Client: The target is the ribosomal silencing factor RsfS from Chloroflexota.

Target sequence: MAKARKAAADADRSALDVARRIVELAEDKKAADIVLLDLGGLTTLADYFVVCSGGSERQLDAIANGIVGGMRDEKIRPFGREGTPASHWVLVDFGIVIVHIFTPPEREFYQLEKHWSEAKTVLRVQ

Starting minibinder: MSEEERRRRKLRKLLEDIEELLEIIKEKIKERMESSDYSEEAVQSLRRIGEVLERMKESVKEQLQ

Backbone model:
Amino acid sequence: MAKARKAAADADRSALDVARRIVELAEDKKAADIVLLDLGGLTTLADYFVVCSGGSERQLDAIANGIVGGMRDEKIRPFGREGTPASHWVLVDFGIVIVHIFTPPEREFYQLEKHWSEAKTVLRVQ
Amino acid sequence: MSEEERRRRKLRKLLEDIEELLEIIKEKIKERMESSDYSEEAVQSLRRIGEVLERMKESVKEQLQ
């Protein structure tokens, strides 16, 4: 399946530019251990993951809202937001970039980054 | 080995990785449903995350056709 699902406002911006902006927005909300992963074009749904941590349910919510609000100001809306702070894993689906926000215990439990063993780390903050 | 065969090997590994993660999520859902602090919201949250991963899995399977 071709990568047809892109945010409508993303036609003129690269996926990397969108992913880097999301990293900045996560930093603004004090997300910890931010990792940008290049998925290597192995799935047609996404090119990048942004993975980060928040220390509490309230901070997970703040990080997600900061990212969604900041990207909305730039005319980029997610296809969906799944997960709630209560599950300690929030997923924000921007199409070619997917954001994963965990509390540290849940991040350690799922080891999402390990399950994309062929992905390359583009950057790590902190 | 050809570039196409390297790509297919990576796709098979990714498929295995996603399947493993989905099983971990299924087990976590079961654990939360049996917990004294059960939350329907948390369980449905994990189910919806699992649905996103299922779509990624199907995308990988299509490329292996």

Consultant: Every structure and outcome we discuss is a computed prediction, with no laboratory measurement behind it.

Client: The first round is S59D. The binder's Ser59, on helix 2, hydrogen-bonds to the target's Thr43 and Thr44. What does aspartate do?

Consultant: Predicted affinity is higher, so this becomes the template, the design that further changes build on. Asp59 keeps those bonds and also packs against target Thr43, Thr44 and Leu45, probably fitting this loop more fully than serine. Elsewhere, binder Glu41 gains contacts with target Thr84 and Ala86.

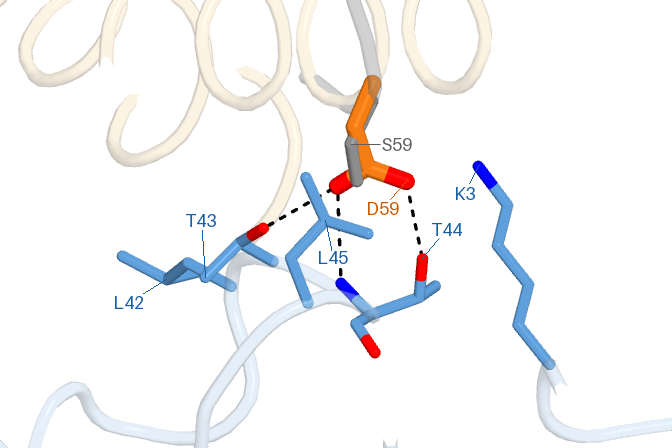
S59D beside target Thr43, Thr44 and Leu45, with the old side chain gray, the new one orange and target residues blue. Here and below, any dashes link polar atoms that lie close in one sampled model; a bond that most other predictions lack is treated as absent in the text.

Client: What about L46F/R48Y? Binder Leu46 rests on target Ser87, and Arg48 on target Glu82.

Consultant: That pair scores far below the template. Phe46 still meets Ser87, while Tyr48 reaches target Gly80, Glu82 and Leu91. However, binder Asp17 loses its bonds to target Ser117, and binder Arg55 nears the target's like-charged Arg5, though it also pairs with target Asp93. The rings may shift the binder, but neither can be blamed alone.

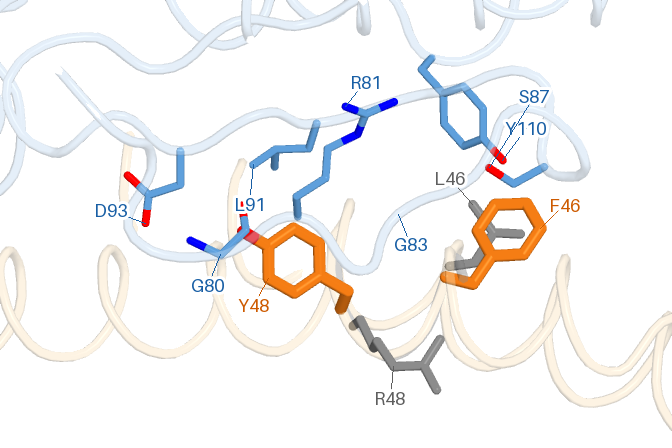
L46F/R48Y with target Gly80, Ser87 and Leu91.

Client: On helix 1, binder Asp17 touches target His115 and hydrogen-bonds to Ser117. How does D17N fare?

Consultant: It ranks about level, and the template stays. Asn17 bonds to His115 instead, which may compensate. A salt bridge also forms from binder Lys13 to target Glu118, while that from binder Lys28 to target Glu106 disappears.

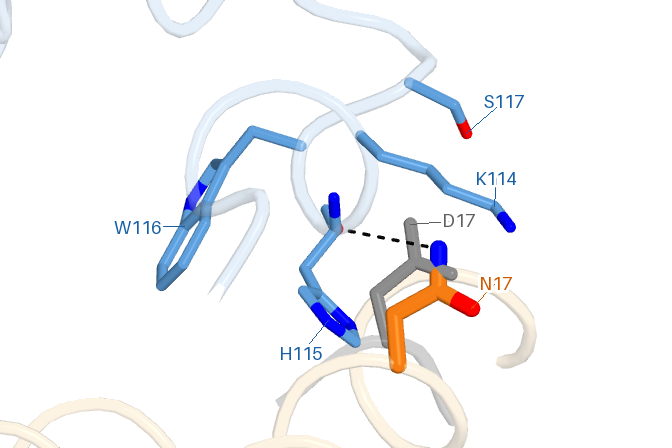
D17N near target His115 and Ser117.

Client: Next is I24V/Q63F. Binder Ile24 lies against target Phe109 and Tyr110, and Gln63 bonds to the backbone of target Leu42.

Consultant: The modelled interaction gets much weaker. Val24 keeps both aromatic partners, while Phe63 trades the hydrogen bond for packing against target Thr43 and Thr44. Either that trade or valine's smaller surface could be responsible.

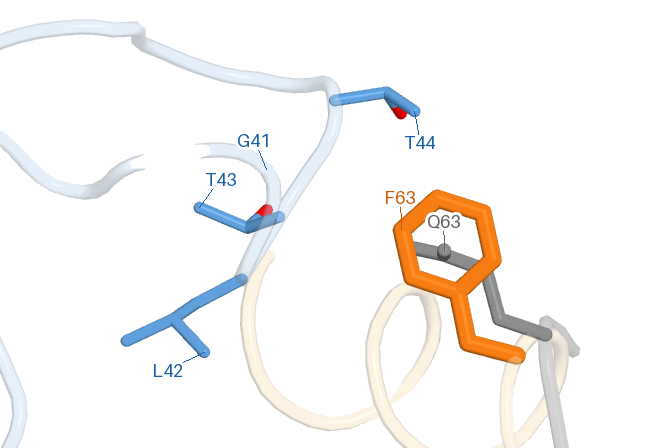
Q63F beside target Leu42, Thr43 and Thr44.

Client: Binder Ile49 sits among target Glu82, Gly83, Trp89 and Leu91. What happens with I49V?

Consultant: It ranks lower. Valine still reaches Trp89 and Leu91 but loses Glu82 and Gly83, apparently giving up packing with nothing in return.

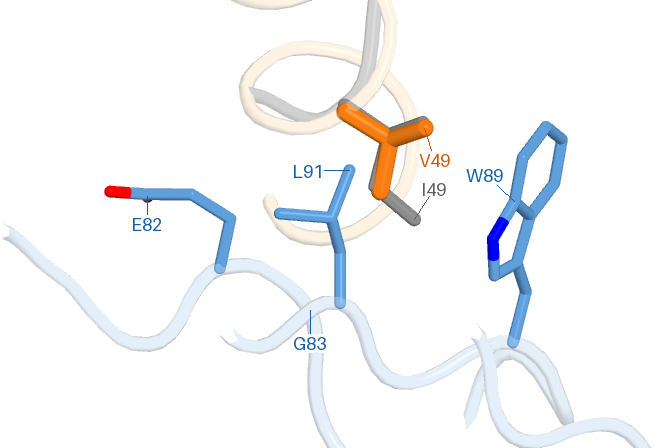
I49V among target Glu82, Gly83, Trp89 and Leu91.

Client: And I49R, replacing the same isoleucine?

Consultant: Predicted affinity is far lower. No reliable bound arrangement emerges, so I can only infer that a long, charged side chain is hard to accommodate against target Trp89 and Leu91.

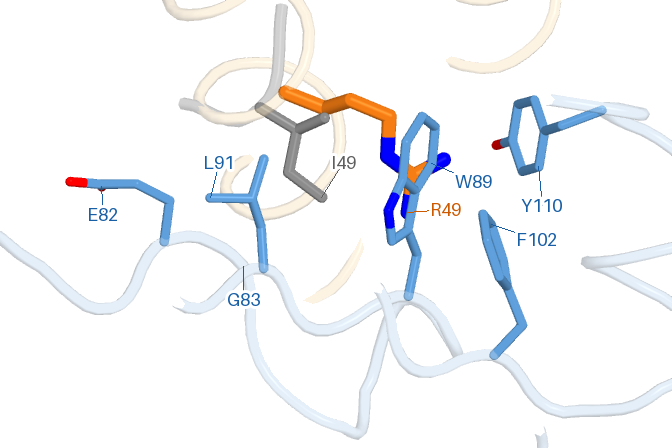
I49R laid onto the template's pose, near target Trp89 and Leu91.

Client: What does D17L do, in place of the aspartate that contacts target His115 and Ser117?

Consultant: It is expected to be a much weaker binder, and its placement on the target is uncertain. Leucine may be ill suited to a polar spot, but there are no dependable contacts to confirm that.

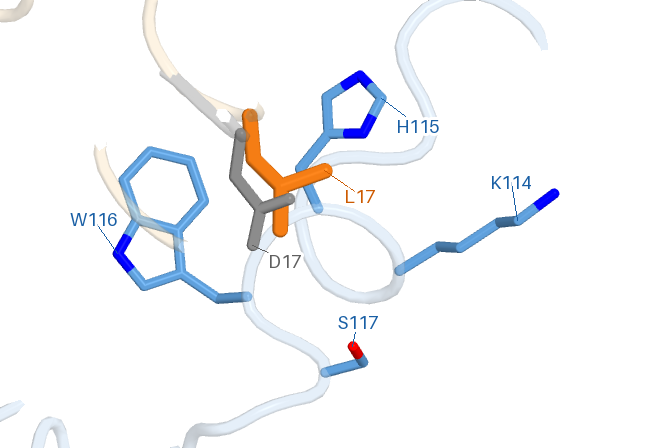
D17L with target His115, Trp116 and Ser117.

Client: How about I49N, at the isoleucine touching target Glu82, Gly83, Trp89 and Leu91?

Consultant: Predicted affinity hardly moves, and the template keeps Ile49. Asparagine retains packing with Trp89 and Leu91 and hydrogen-bonds to the backbones of Gly83 and Trp89. Those bonds plausibly repay the lost packing, which valine's side chain cannot do.

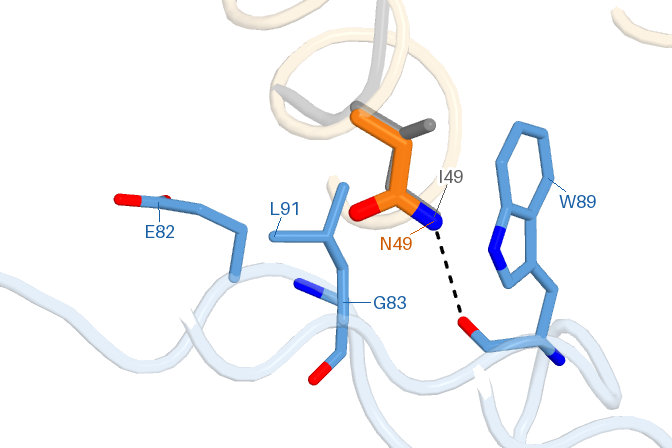
I49N beside target Gly83, Trp89 and Leu91.

Client: D17R reverses the binder's charge where Asp17 meets target His115 and Ser117. What follows?

Consultant: It scores about the same and is not kept. Arg17 lies against His115 without bonding to Ser117, suggesting that neither those bonds nor the negative charge is essential.

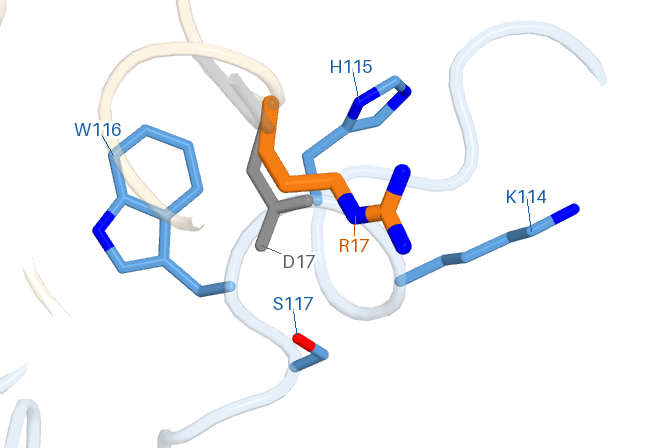
D17R near target His115 and Ser117.

Client: Then D17H/D59I changes that aspartate along with binder Asp59, which bonds to target Thr43 and Thr44.

Consultant: This ranks far lower. His17 touches target His115 and bonds to its backbone, while Ile59 retains only contact with target Leu45. I suspect the lost threonine bonds, since position 17 accepts other polar residues, but this round doesn't separate the changes.

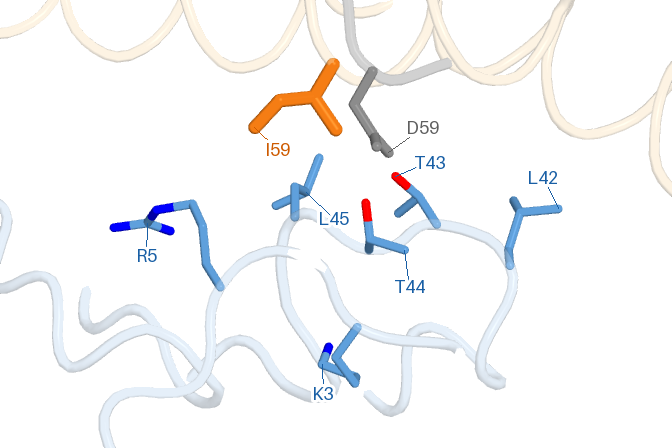
D59I beside target Thr43, Thr44 and Leu45.

Client: Binder Lys10 leans on target Leu42 and Glu118. What is the outcome of K10N?

Consultant: The modelled interaction weakens sharply. Asn10 touches the same residues, so its own contacts don't explain it. Losing positive charge near Glu118 may matter, as may the loss of hydrogen bonds from binder Asp17 and Arg32 to the target's backbone.

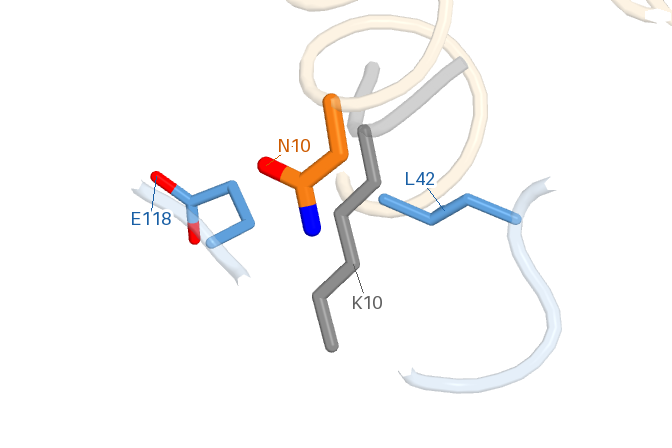
K10N with target Leu42 and Glu118.

Client: And L14F? The binder's Leu14 nestles against target Leu42 and Trp116.

Consultant: It scores below the template. Phe14 adds contact with target Thr43, but binder Arg7, Lys10 and Leu21 lose contacts with target Gly41, Leu42 and His115, respectively. The ring may be nudging helix 1 out of place.

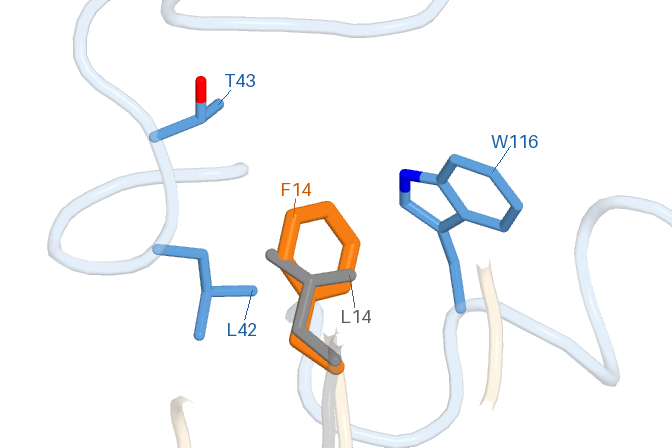
L14F among target Leu42, Thr43 and Trp116.

Client: Binder Met56, on helix 2, contacts target Leu45, Phe49 and Trp116. How does M56F compare?

Consultant: It is expected to be a stronger binder and becomes the template. Phe56 keeps those partners and adds target Thr43 and Ala46. A broad, rigid ring probably fills this largely hydrophobic pocket better than flexible methionine.

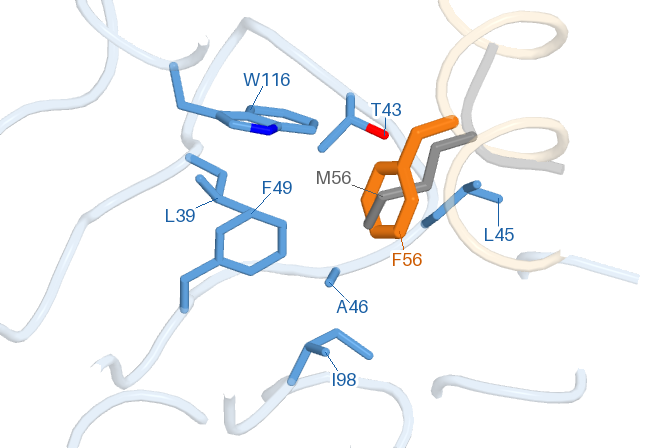
M56F with target Leu45, Ala46, Phe49 and Trp116.

Client: Next comes E41I/S45G. Binder Glu41 rests on target Thr84, while Ser45 hydrogen-bonds to target Gly83, Thr84 and Ser87.

Consultant: The pair ranks higher, and both changes join the template. Ile41 stays on Thr84, Gly45 only grazes Gly83 and Ser87, and the backbone of binder Ala42 now bonds to Ser87. Glycine may let the helix settle differently, or isoleucine may suit threonine's methyl group; the credit can't be divided.

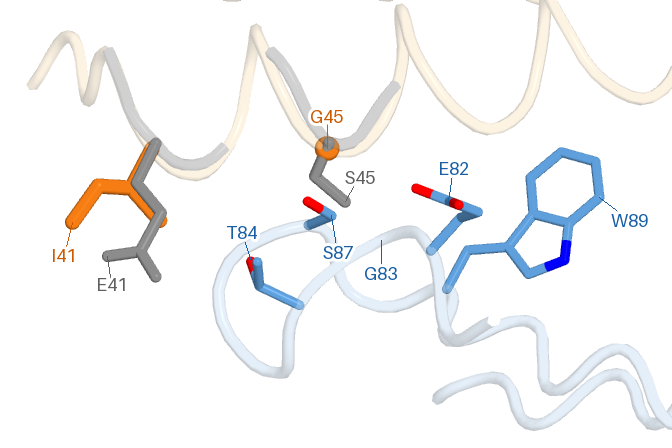
E41I/S45G near target Gly83, Thr84 and Ser87.

Client: What about E20K/F56M? Binder Glu20 touches target His115, and Phe56 occupies the pocket by target Phe49 and Trp116.

Consultant: Predicted affinity is lower. Lys20 scarcely reaches His115, and Met56 gives up target Thr43 and Ala46. Removing the ring likely contributes, given the result of M56F alone, while the lysine's share is unknown.

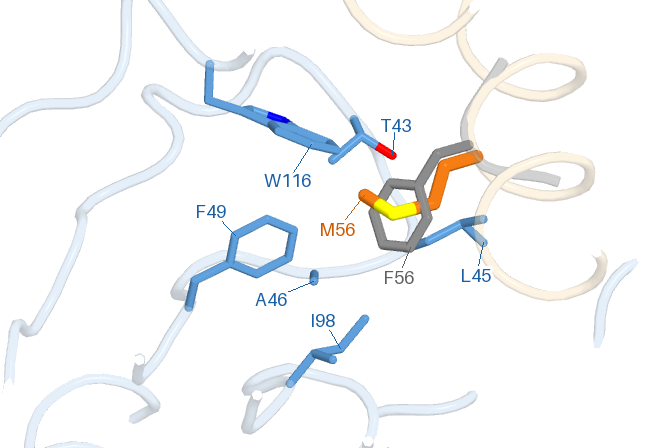
F56M beside target Thr43, Ala46, Phe49 and Trp116.

Client: In D17G/R48G, the binder's Asp17 starts against target His115 and Ser117, and its Arg48 against target Glu82. Where does that land?

Consultant: Roughly even with the template, which stays. Gly17 bonds to His115 through its backbone, and Gly48 is almost clear of Glu82. Both side chains look dispensable, although new links from binder Lys13 to target Glu118 and binder Gly45 to target Gly83 may compensate.

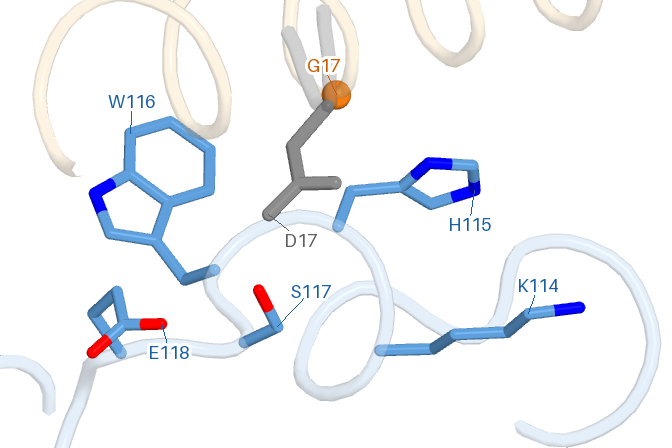
D17G near target His115, Ser117 and Glu118.

Client: And R7K/D17N? Binder Arg7 bonds to the backbone of target Gly41 and touches Leu42, while binder Asp17 again meets target His115 and Ser117.

Consultant: The modelled interaction is essentially unchanged, and neither change is carried forward. Lys7 just brushes its partners, and Asn17 bonds to the His115 backbone. The arginine's bond seems to contribute little.

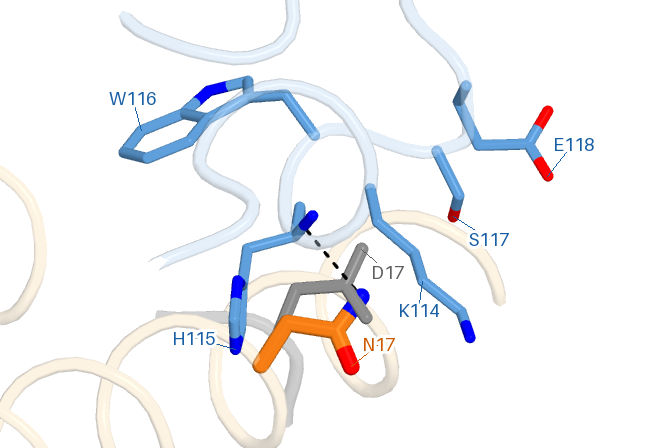
D17N with target His115, Trp116 and Ser117.

Client: Binder Leu21 lies against target Tyr110 and His115. What does L21F bring?

Consultant: Predicted affinity is about the same, so leucine stays. Phe21 additionally reaches target Trp89 and Leu112, and binder Leu53 meets Trp89. The contacts don't reveal why this extra packing earns nothing.

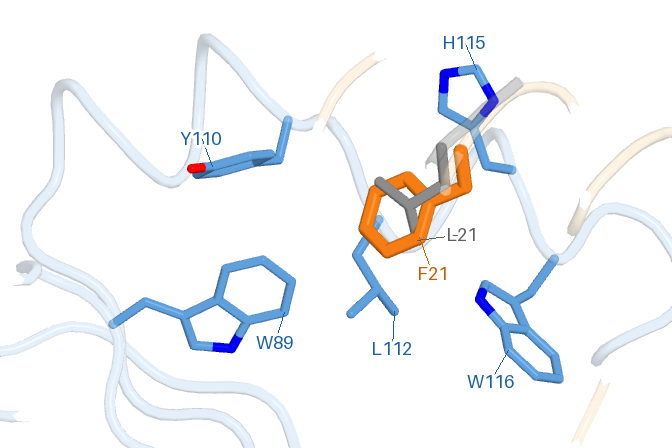
L21F among target Trp89, Tyr110, Leu112 and His115.

Client: Which design comes out best overall?

Consultant: The one carrying E41I/S45G/M56F/S59D. It ranks far above the starting design, and its interface is confidently predicted.

Its sequence: MSEEERRRRKLRKLLEDIEELLEIIKEKIKERMESSDYSEIAVQGLRRIGEVLERFKEDVKEQLQ

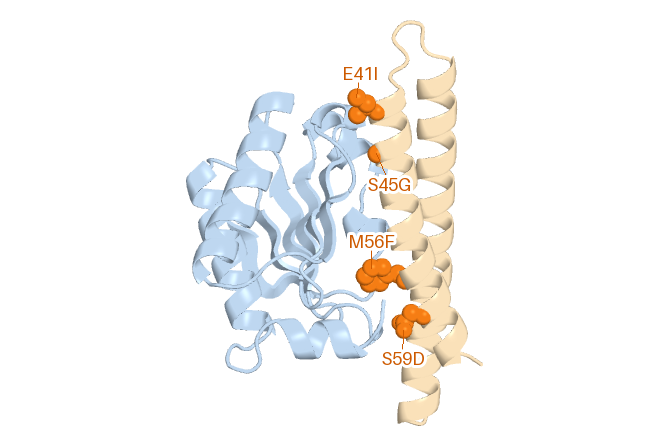
The whole final complex, with the target pale blue, the binder pale orange and side chains that differ from the start as orange spheres.

Client: So what does this target want from a binder?

Consultant: On binder helix 2, the predictions favor an aromatic ring at 56, against target Leu45, Phe49 and Trp116, and aspartate at 59 to accept hydrogen bonds from target Thr43 and Thr44. Position 49 suits isoleucine against target Trp89 and Leu91, or asparagine bonding to the nearby backbone. Isoleucine at 41 and glycine at 45 are favored as a pair.

On helix 1, they favor keeping Lys10 near target Glu118 and Leu14 against target Leu42 and Trp116. Hydrophobic binder residues at 21, 24 and 25 cover the patch around target Tyr110. Position 17 is more forgiving, accepting aspartate, asparagine or arginine.

The binder changes to avoid, by these predictions, are asparagine at 10, phenylalanine at 14, leucine at 17, and valine or arginine at 49. L46F/R48Y, I24V/Q63F and D17H/D59I are disfavored as pairs. Extra contact alone is a poor guide: phenylalanine touches more of the target at 14, 21 and 56, yet raises predicted affinity only at 56.